# Reshaping a nanobody against a cupin protein

Our target was a cupin domain-containing protein from Pseudomonadota.

Target sequence: MSTQAGTILNGEGEVFANSHGSVERIVLHAGGSIARHNHPGQDVIVTVLSGGLDVVLDDGEKHPLYAGDTLAFNGRHYFAADATADTVAIHTTIRE

The site spanned several strands and neighbouring loops, mixing acidic and hydrophobic side chains with exposed backbone. Our binder was a nanobody, numbered sequentially along its chain.

Starting sequence: QVQLQESGGGLVQAGGSLRLSCAASGSTLVIRYMGWYRQAPGKEREQVAGIDSDGRTEYADSVKGRFTISRDNDTVYLQMNSLKPEDTAVYYCAALFGFANSPDIGIEYWGQGTQVTVSS

This is the structural model for those sequences.
Amino acid sequence: MSTQAGTILNGEGEVFANSHGSVERIVLHAGGSIARHNHPGQDVIVTVLSGGLDVVLDDGEKHPLYAGDTLAFNGRHYFAADATADTVAIHTTIRE
Amino acid sequence: QVQLQESGGGLVQAGGSLRLSCAASGSTLVIRYMGWYRQAPGKEREQVAGIDSDGRTEYADSVKGRFTISRDNDTVYLQMNSLKPEDTAVYYCAALFGFANSPDIGIEYWGQGTQVTVSS
């Protein structure tokens, strides 16, 4: 039985999940959105790989993100985002 | 590219029936929820009905007993009976896509809308 140390994900899907957190590769076309949610007890990191996201925290705090940008925030805050173009982003949670 | 394709709208007399359908395509993620929303002129968009991946349904109070939502794989249907002029609106399909092991994250897409007109 062979064991692979690494695995490549190059499409949408969960990259990693365990008791310490999770990483998702999110693929959106323009007009798609990430629905309002939070992650109590966790820290959140969102990195845009391509395209763009118009992020709103707590229904009011706006953060336009472009390719190469990373937004980090405490997961108690609510997060929502609209894709401003065809977008690929990495969404990471880390349990506090 | 994700697409939500609505059909089944049209003109109907009060007391009549229509059946809307919406087919989702273009994503490999799990569809966790599909729903119908409507927007009448000069009003805000409101939820009409929804169905989740477990088959649990929800309805707006104004349509309970008259409308029935159902789902077959990636297609959602709205059976609308006993239609009233106040049901006149553009009806939109929406779908929430999600990750199997990250249930708090949802990705939402909307259809283009289909007109329903109920004449008195």

Its CDR1 met the target's E12, while CDR3 covered most of the site. Every structure and outcome here was computed rather than measured.

## A100H and S102H

Our first candidate, A100H with S102H, was predicted to bind far worse than the starting design. The binder's A100 had no steady contact, but S102 had hydrogen-bonded to the target's E14 and E24. No reliable pose emerged; perhaps two bulky rings crowded the loop.

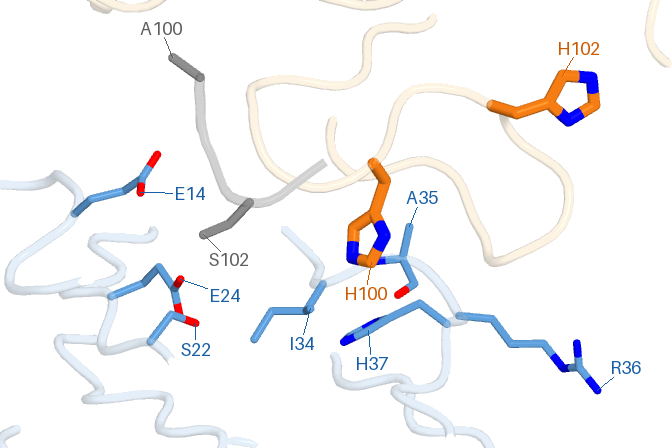
A100H and S102H overlaid on the earlier pose near target E14 and E24, with old side chains gray, new ones orange and target residues blue. The close-ups each come from a single predicted structure, whose polar contacts are dashed; the text follows the consensus of the predictions, so the two can differ.

## L29M and E108Q

L29M with E108Q made the binder much inferior in the predictions. Its L29 had rested against target E12, and E108 had paired backbones with target S33. Both replacements were conservative, so those contacts did not explain why the pose became uncertain.

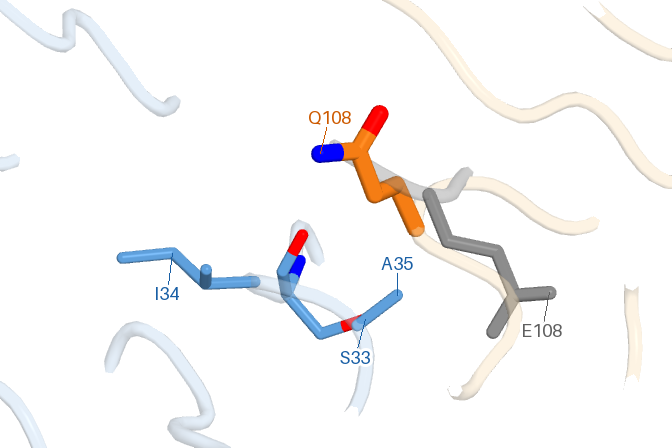
E108Q overlaid on the earlier pose, beside target S33, I34 and A35.

## S102N and G106S

With S102N and G106S, predicted affinity was roughly preserved. Asparagine kept the hydrogen bond to target E24 and traded target E14 for S22. Serine retained glycine's backbone bond to target A35. Those small polar side chains apparently fitted, but we kept the starting design.

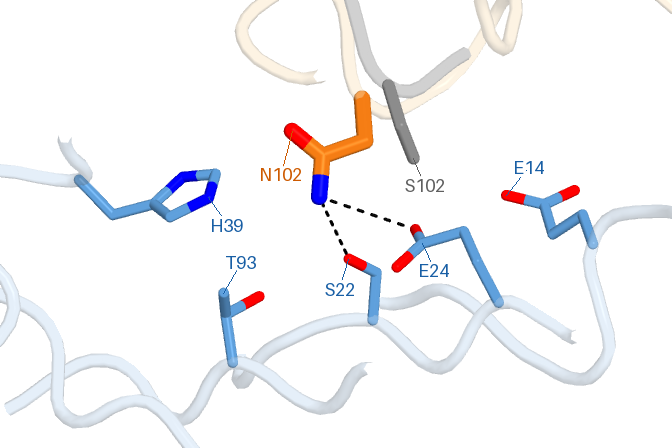
S102N near target E14, S22 and E24.

## F99S and E108K

F99S with E108K was a steep predicted regression, with no dependable pose. The binder's F99 had lain across target G13, E14, E24 and I26, a surface serine was probably too small to cover. Lysine also reversed the charge beside target S33, so either could have mattered.

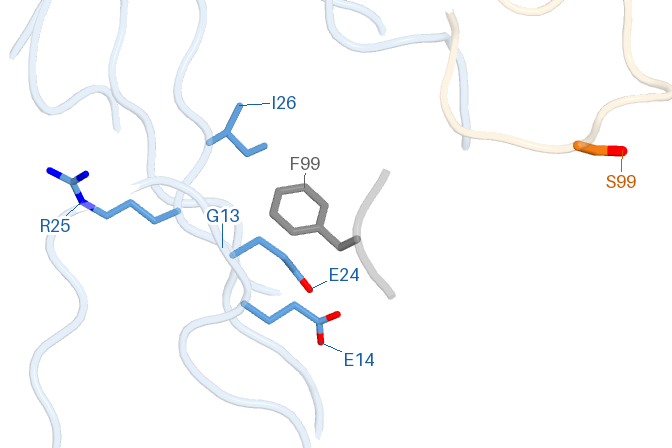
F99S overlaid on the earlier pose, near target G13, E14, E24 and I26.

## L96N and D104R

L96N and D104R brought a large loss in modelled complex formation. The binder's L96 had only grazed target A35, and D104 had brushed target H37, N38 and H39. Such faint contacts could not explain why the nanobody no longer settled into place.

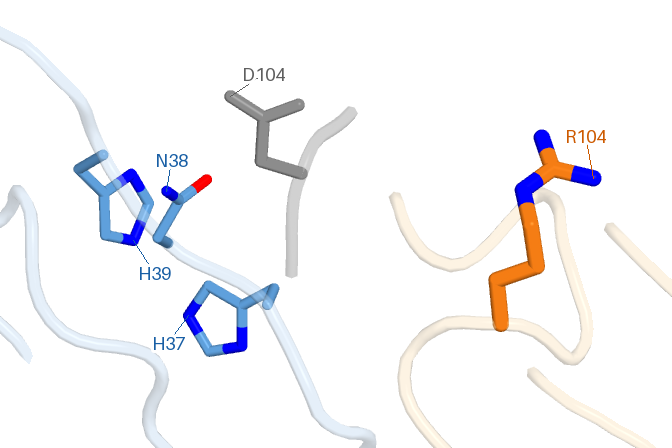
D104R near target H37, N38 and H39.

## G106Q and E108L

The G106Q and E108L candidate was expected to bind more tightly than the best design so far. Both positions kept their backbone pairing, with target A35 and S33 respectively, although a second hydrogen bond to S33 disappeared. The contacts left the gain unexplained; shedding a negative charge near an acidic site may have helped. We carried both replacements forward.

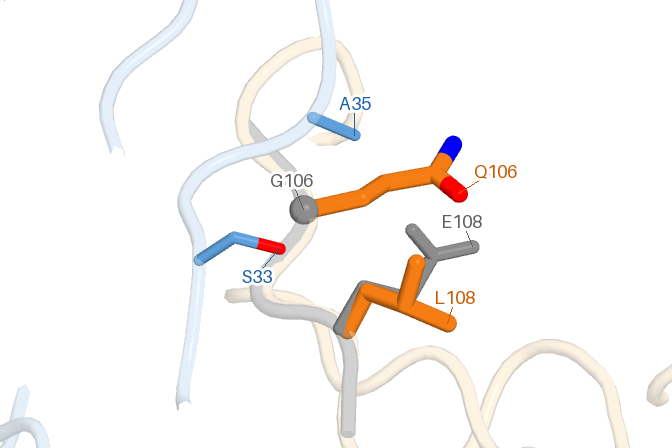
G106Q and E108L beside target A35 and S33.

## F99Q and L108M

F99Q with L108M was computed to bind far worse than the best design so far, and gave no convincing pose. Methionine could in principle still pair backbones with target S33. Glutamine, however, lacked the flat, nonpolar face that phenylalanine had laid against target G13 and I26, making it the likelier culprit.

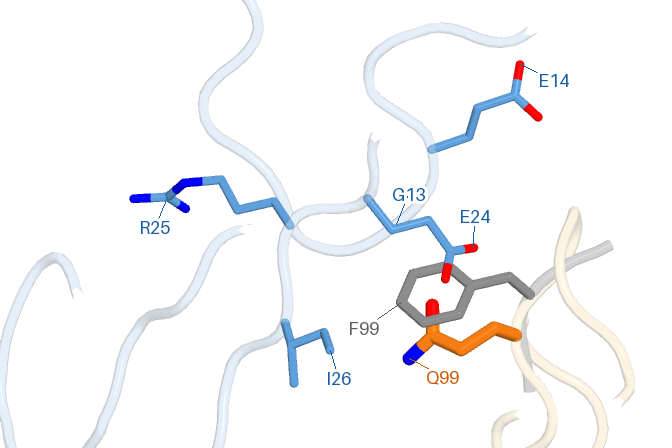
F99Q near target G13, E14, E24 and I26.

## S102H and D104S

S102H with D104S left what was predicted to be an inferior binder. In the best design so far, S102 hydrogen-bonded to target E14, S22 and E24. Histidine kept only the last two, and binder F99 also lost touch with E14, suggesting that the ring nudged the loop. Serine at 104, like aspartate, merely skimmed target H37 to H39.

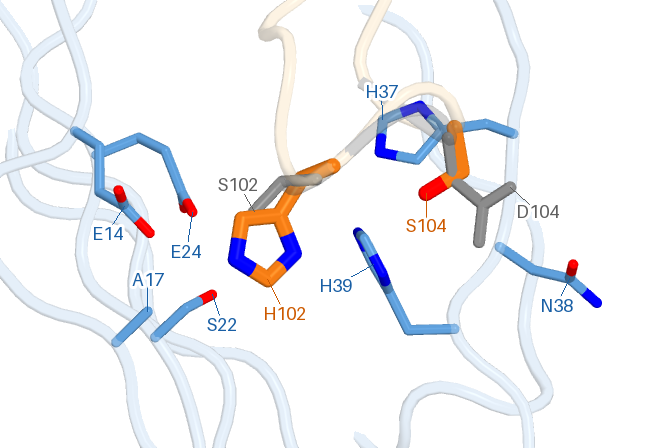
S102H and D104S near target E14, S22, E24 and H37 to H39.

## A100K and I107P

With A100K and I107P, predicted affinity fell sharply and the pose became unreliable. The binder's A100 had scarcely met target E14, while I107 had leaned on target L28. Proline's rigid ring may have distorted the backbone pairing on either side, though lysine could also have contributed.

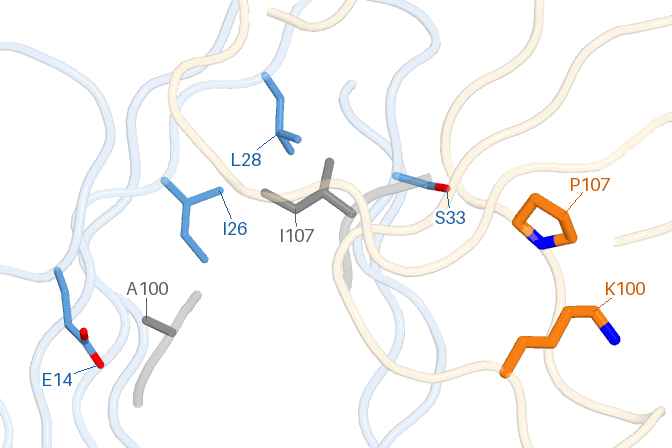
A100K and I107P overlaid on the earlier pose, near target E14, I26, L28 and S33.

## L29W and Y109H

L29W with Y109H was a predicted step backward. Tryptophan extended leucine's packing from target E12 to G13. But where tyrosine had hydrogen-bonded to the target's H29 backbone and packed against H29 and G32, histidine made only glancing contacts. The binder's V2, S27 and T28 each lost a hydrogen bond too, and these losses probably outweighed the added packing.

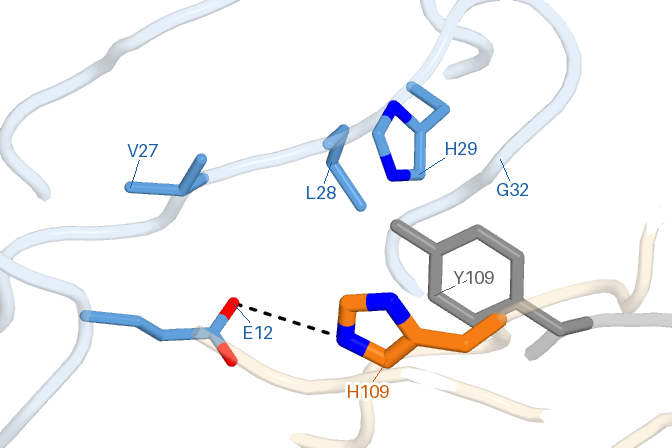
Y109H near target E12, V27, L28, H29 and G32.

## I107R and Y109V

I107R and Y109V meant a heavy loss in modelled binding, with no trustworthy pose. Arginine put a charge where isoleucine had touched the target's hydrophobic L28. Valine's side chain could not replace tyrosine's hydrogen bond to target H29. Either might have been enough.

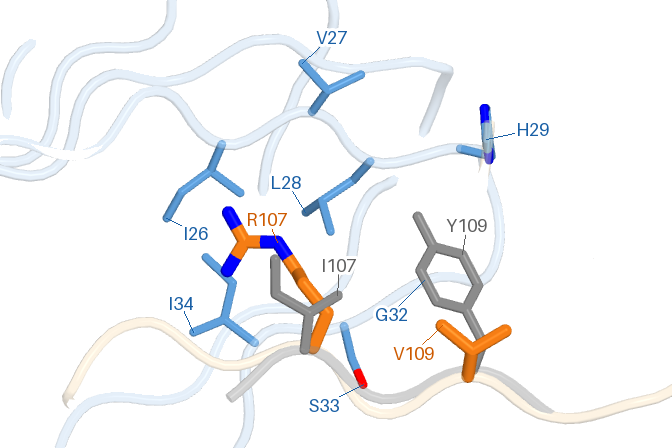
I107R and Y109V overlaid on the earlier pose, near target I26, L28, H29 and G32.

## L29R and I105Y

The L29R and I105Y candidate was expected to bind much less tightly, and its placement was uncertain. The binder's I105 had nestled against target E24, H39 and H91, where tyrosine may have been too large. Arginine might have paired with target E12, leucine's former neighbour, but no benefit showed.

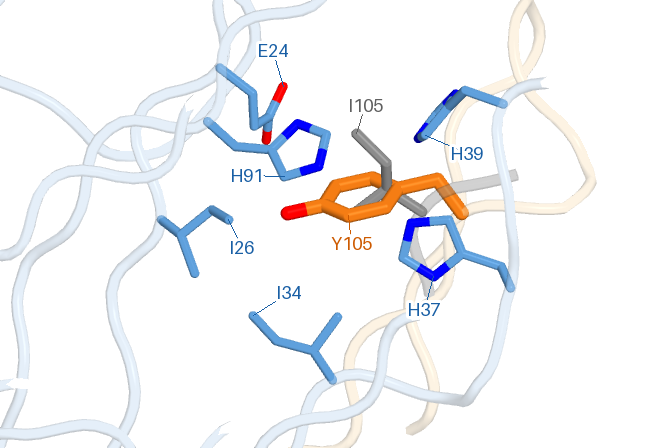
I105Y among target E24, H39 and H91.

## I107L and Y109K

I107L with Y109K was predicted to bind better than the best design so far. At 107, packing moved from target L28 to the equally hydrophobic I26 and I34. Lysine gave up tyrosine's contacts with target H29 and G32, but formed a salt bridge with target E12, hydrogen-bonded to the V27 backbone and lay along L28.

Its long hydrocarbon stem and charged tip seemed to suit that mixed surface. Together, the new contacts apparently outweighed further losses, of binder Q1 and V2 with target H29 and binder S27 with target E12. We carried both replacements forward.

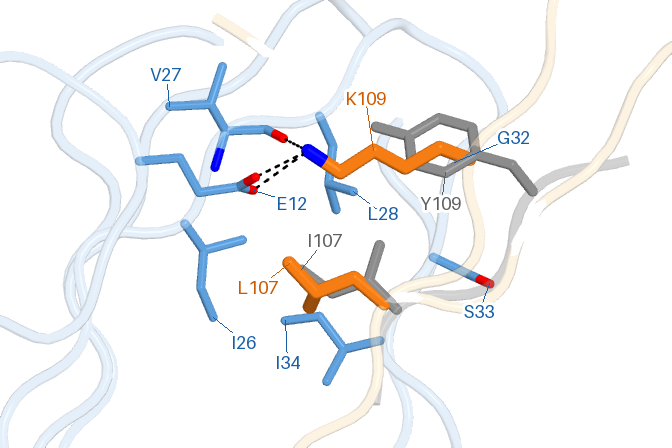
I107L and Y109K near target E12, I26, V27, L28 and I34.

## F99S and D104N

F99S with D104N made the binder far inferior as modelled, leaving no credible pose. The binder's D104 had by now packed against target H37, and asparagine was similar in size. Suspicion fell again on losing phenylalanine's broad contact with target G13, E14, E24 and I26.

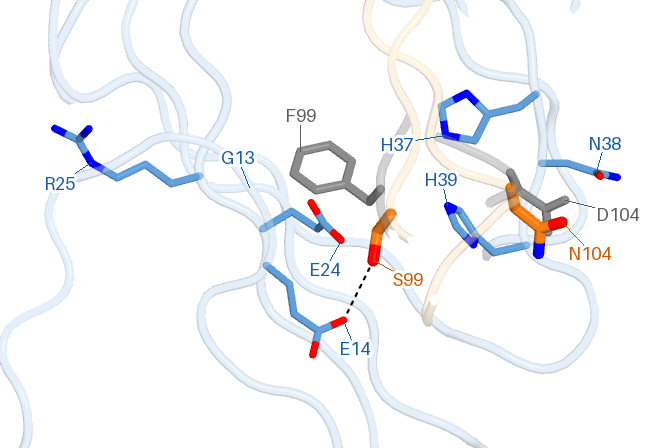
F99S and D104N near target G13, E14, E24 and H37.

## N101P and L108D

With N101P and L108D, predicted affinity plunged and the pose was unresolved. Proline could not donate the hydrogen bond that binder N101 had made to target E14. Aspartate restored a negative charge where leucine had paired backbones with target S33. We could not separate their effects.

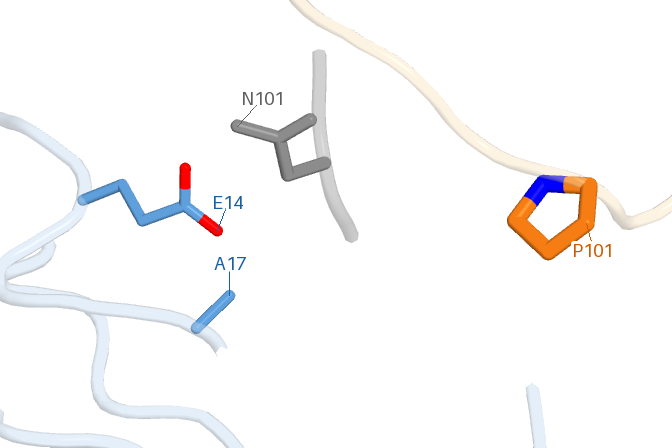
N101P overlaid on the earlier pose, near target E14 and A17.

## N101D and D104V

N101D with D104V was a major predicted regression, again without a settled pose. Aspartate turned a hydrogen-bond donor into a negative charge beside target E14, plausibly causing repulsion. Valine also changed the side chain resting on target H37, so the cause remained open.

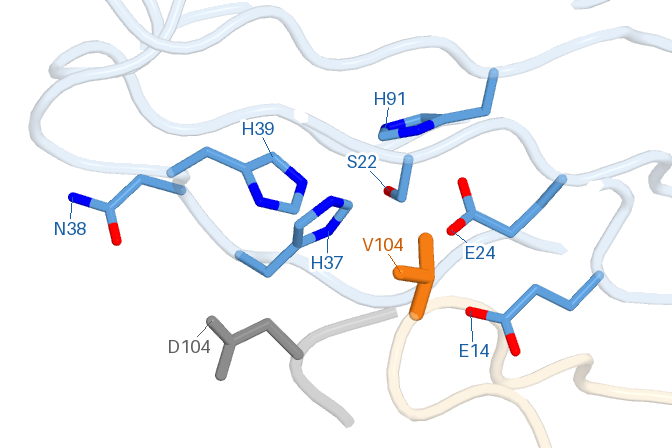
D104V near target H37, N38 and H39.

## The resulting design

The best design overall carried G106Q, I107L, E108L and Y109K. It was predicted to bind far better than the start, with moderate confidence in the interface.

Final sequence: QVQLQESGGGLVQAGGSLRLSCAASGSTLVIRYMGWYRQAPGKEREQVAGIDSDGRTEYADSVKGRFTISRDNDTVYLQMNSLKPEDTAVYYCAALFGFANSPDIQLLKWGQGTQVTVSS

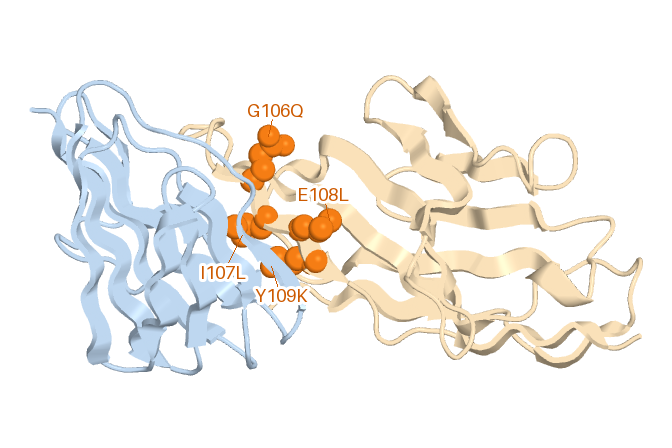
The whole final complex, with the target pale blue, the binder pale orange and side chains that differ from the start as orange spheres.

## What this target wanted

CDR3 carried most of the interface. Because replacements came in pairs, each position's preference was an inference. The predictions favored an aromatic F99 over the target's G13, E14, E24 and I26, followed by compact hydrogen-bond donors: asparagine at 101 for target E14, and serine or asparagine at 102 for target E24.

They also favored aliphatic side chains at binder positions 105 and 107, against target H39 and H91 and target I26 and I34 respectively. Glutamine at 106 and leucine at 108 maintained backbone pairing with target A35 and S33, while lysine at 109 reached target E12.

The predictions argued against polar replacements for the binder's F99, bulky rings at 102 or 105, proline at 101 or 107, and new negative charge near target E14. Every candidate that altered the binder's L29, A100 or D104 also fared worse, though its partner replacement may have been responsible.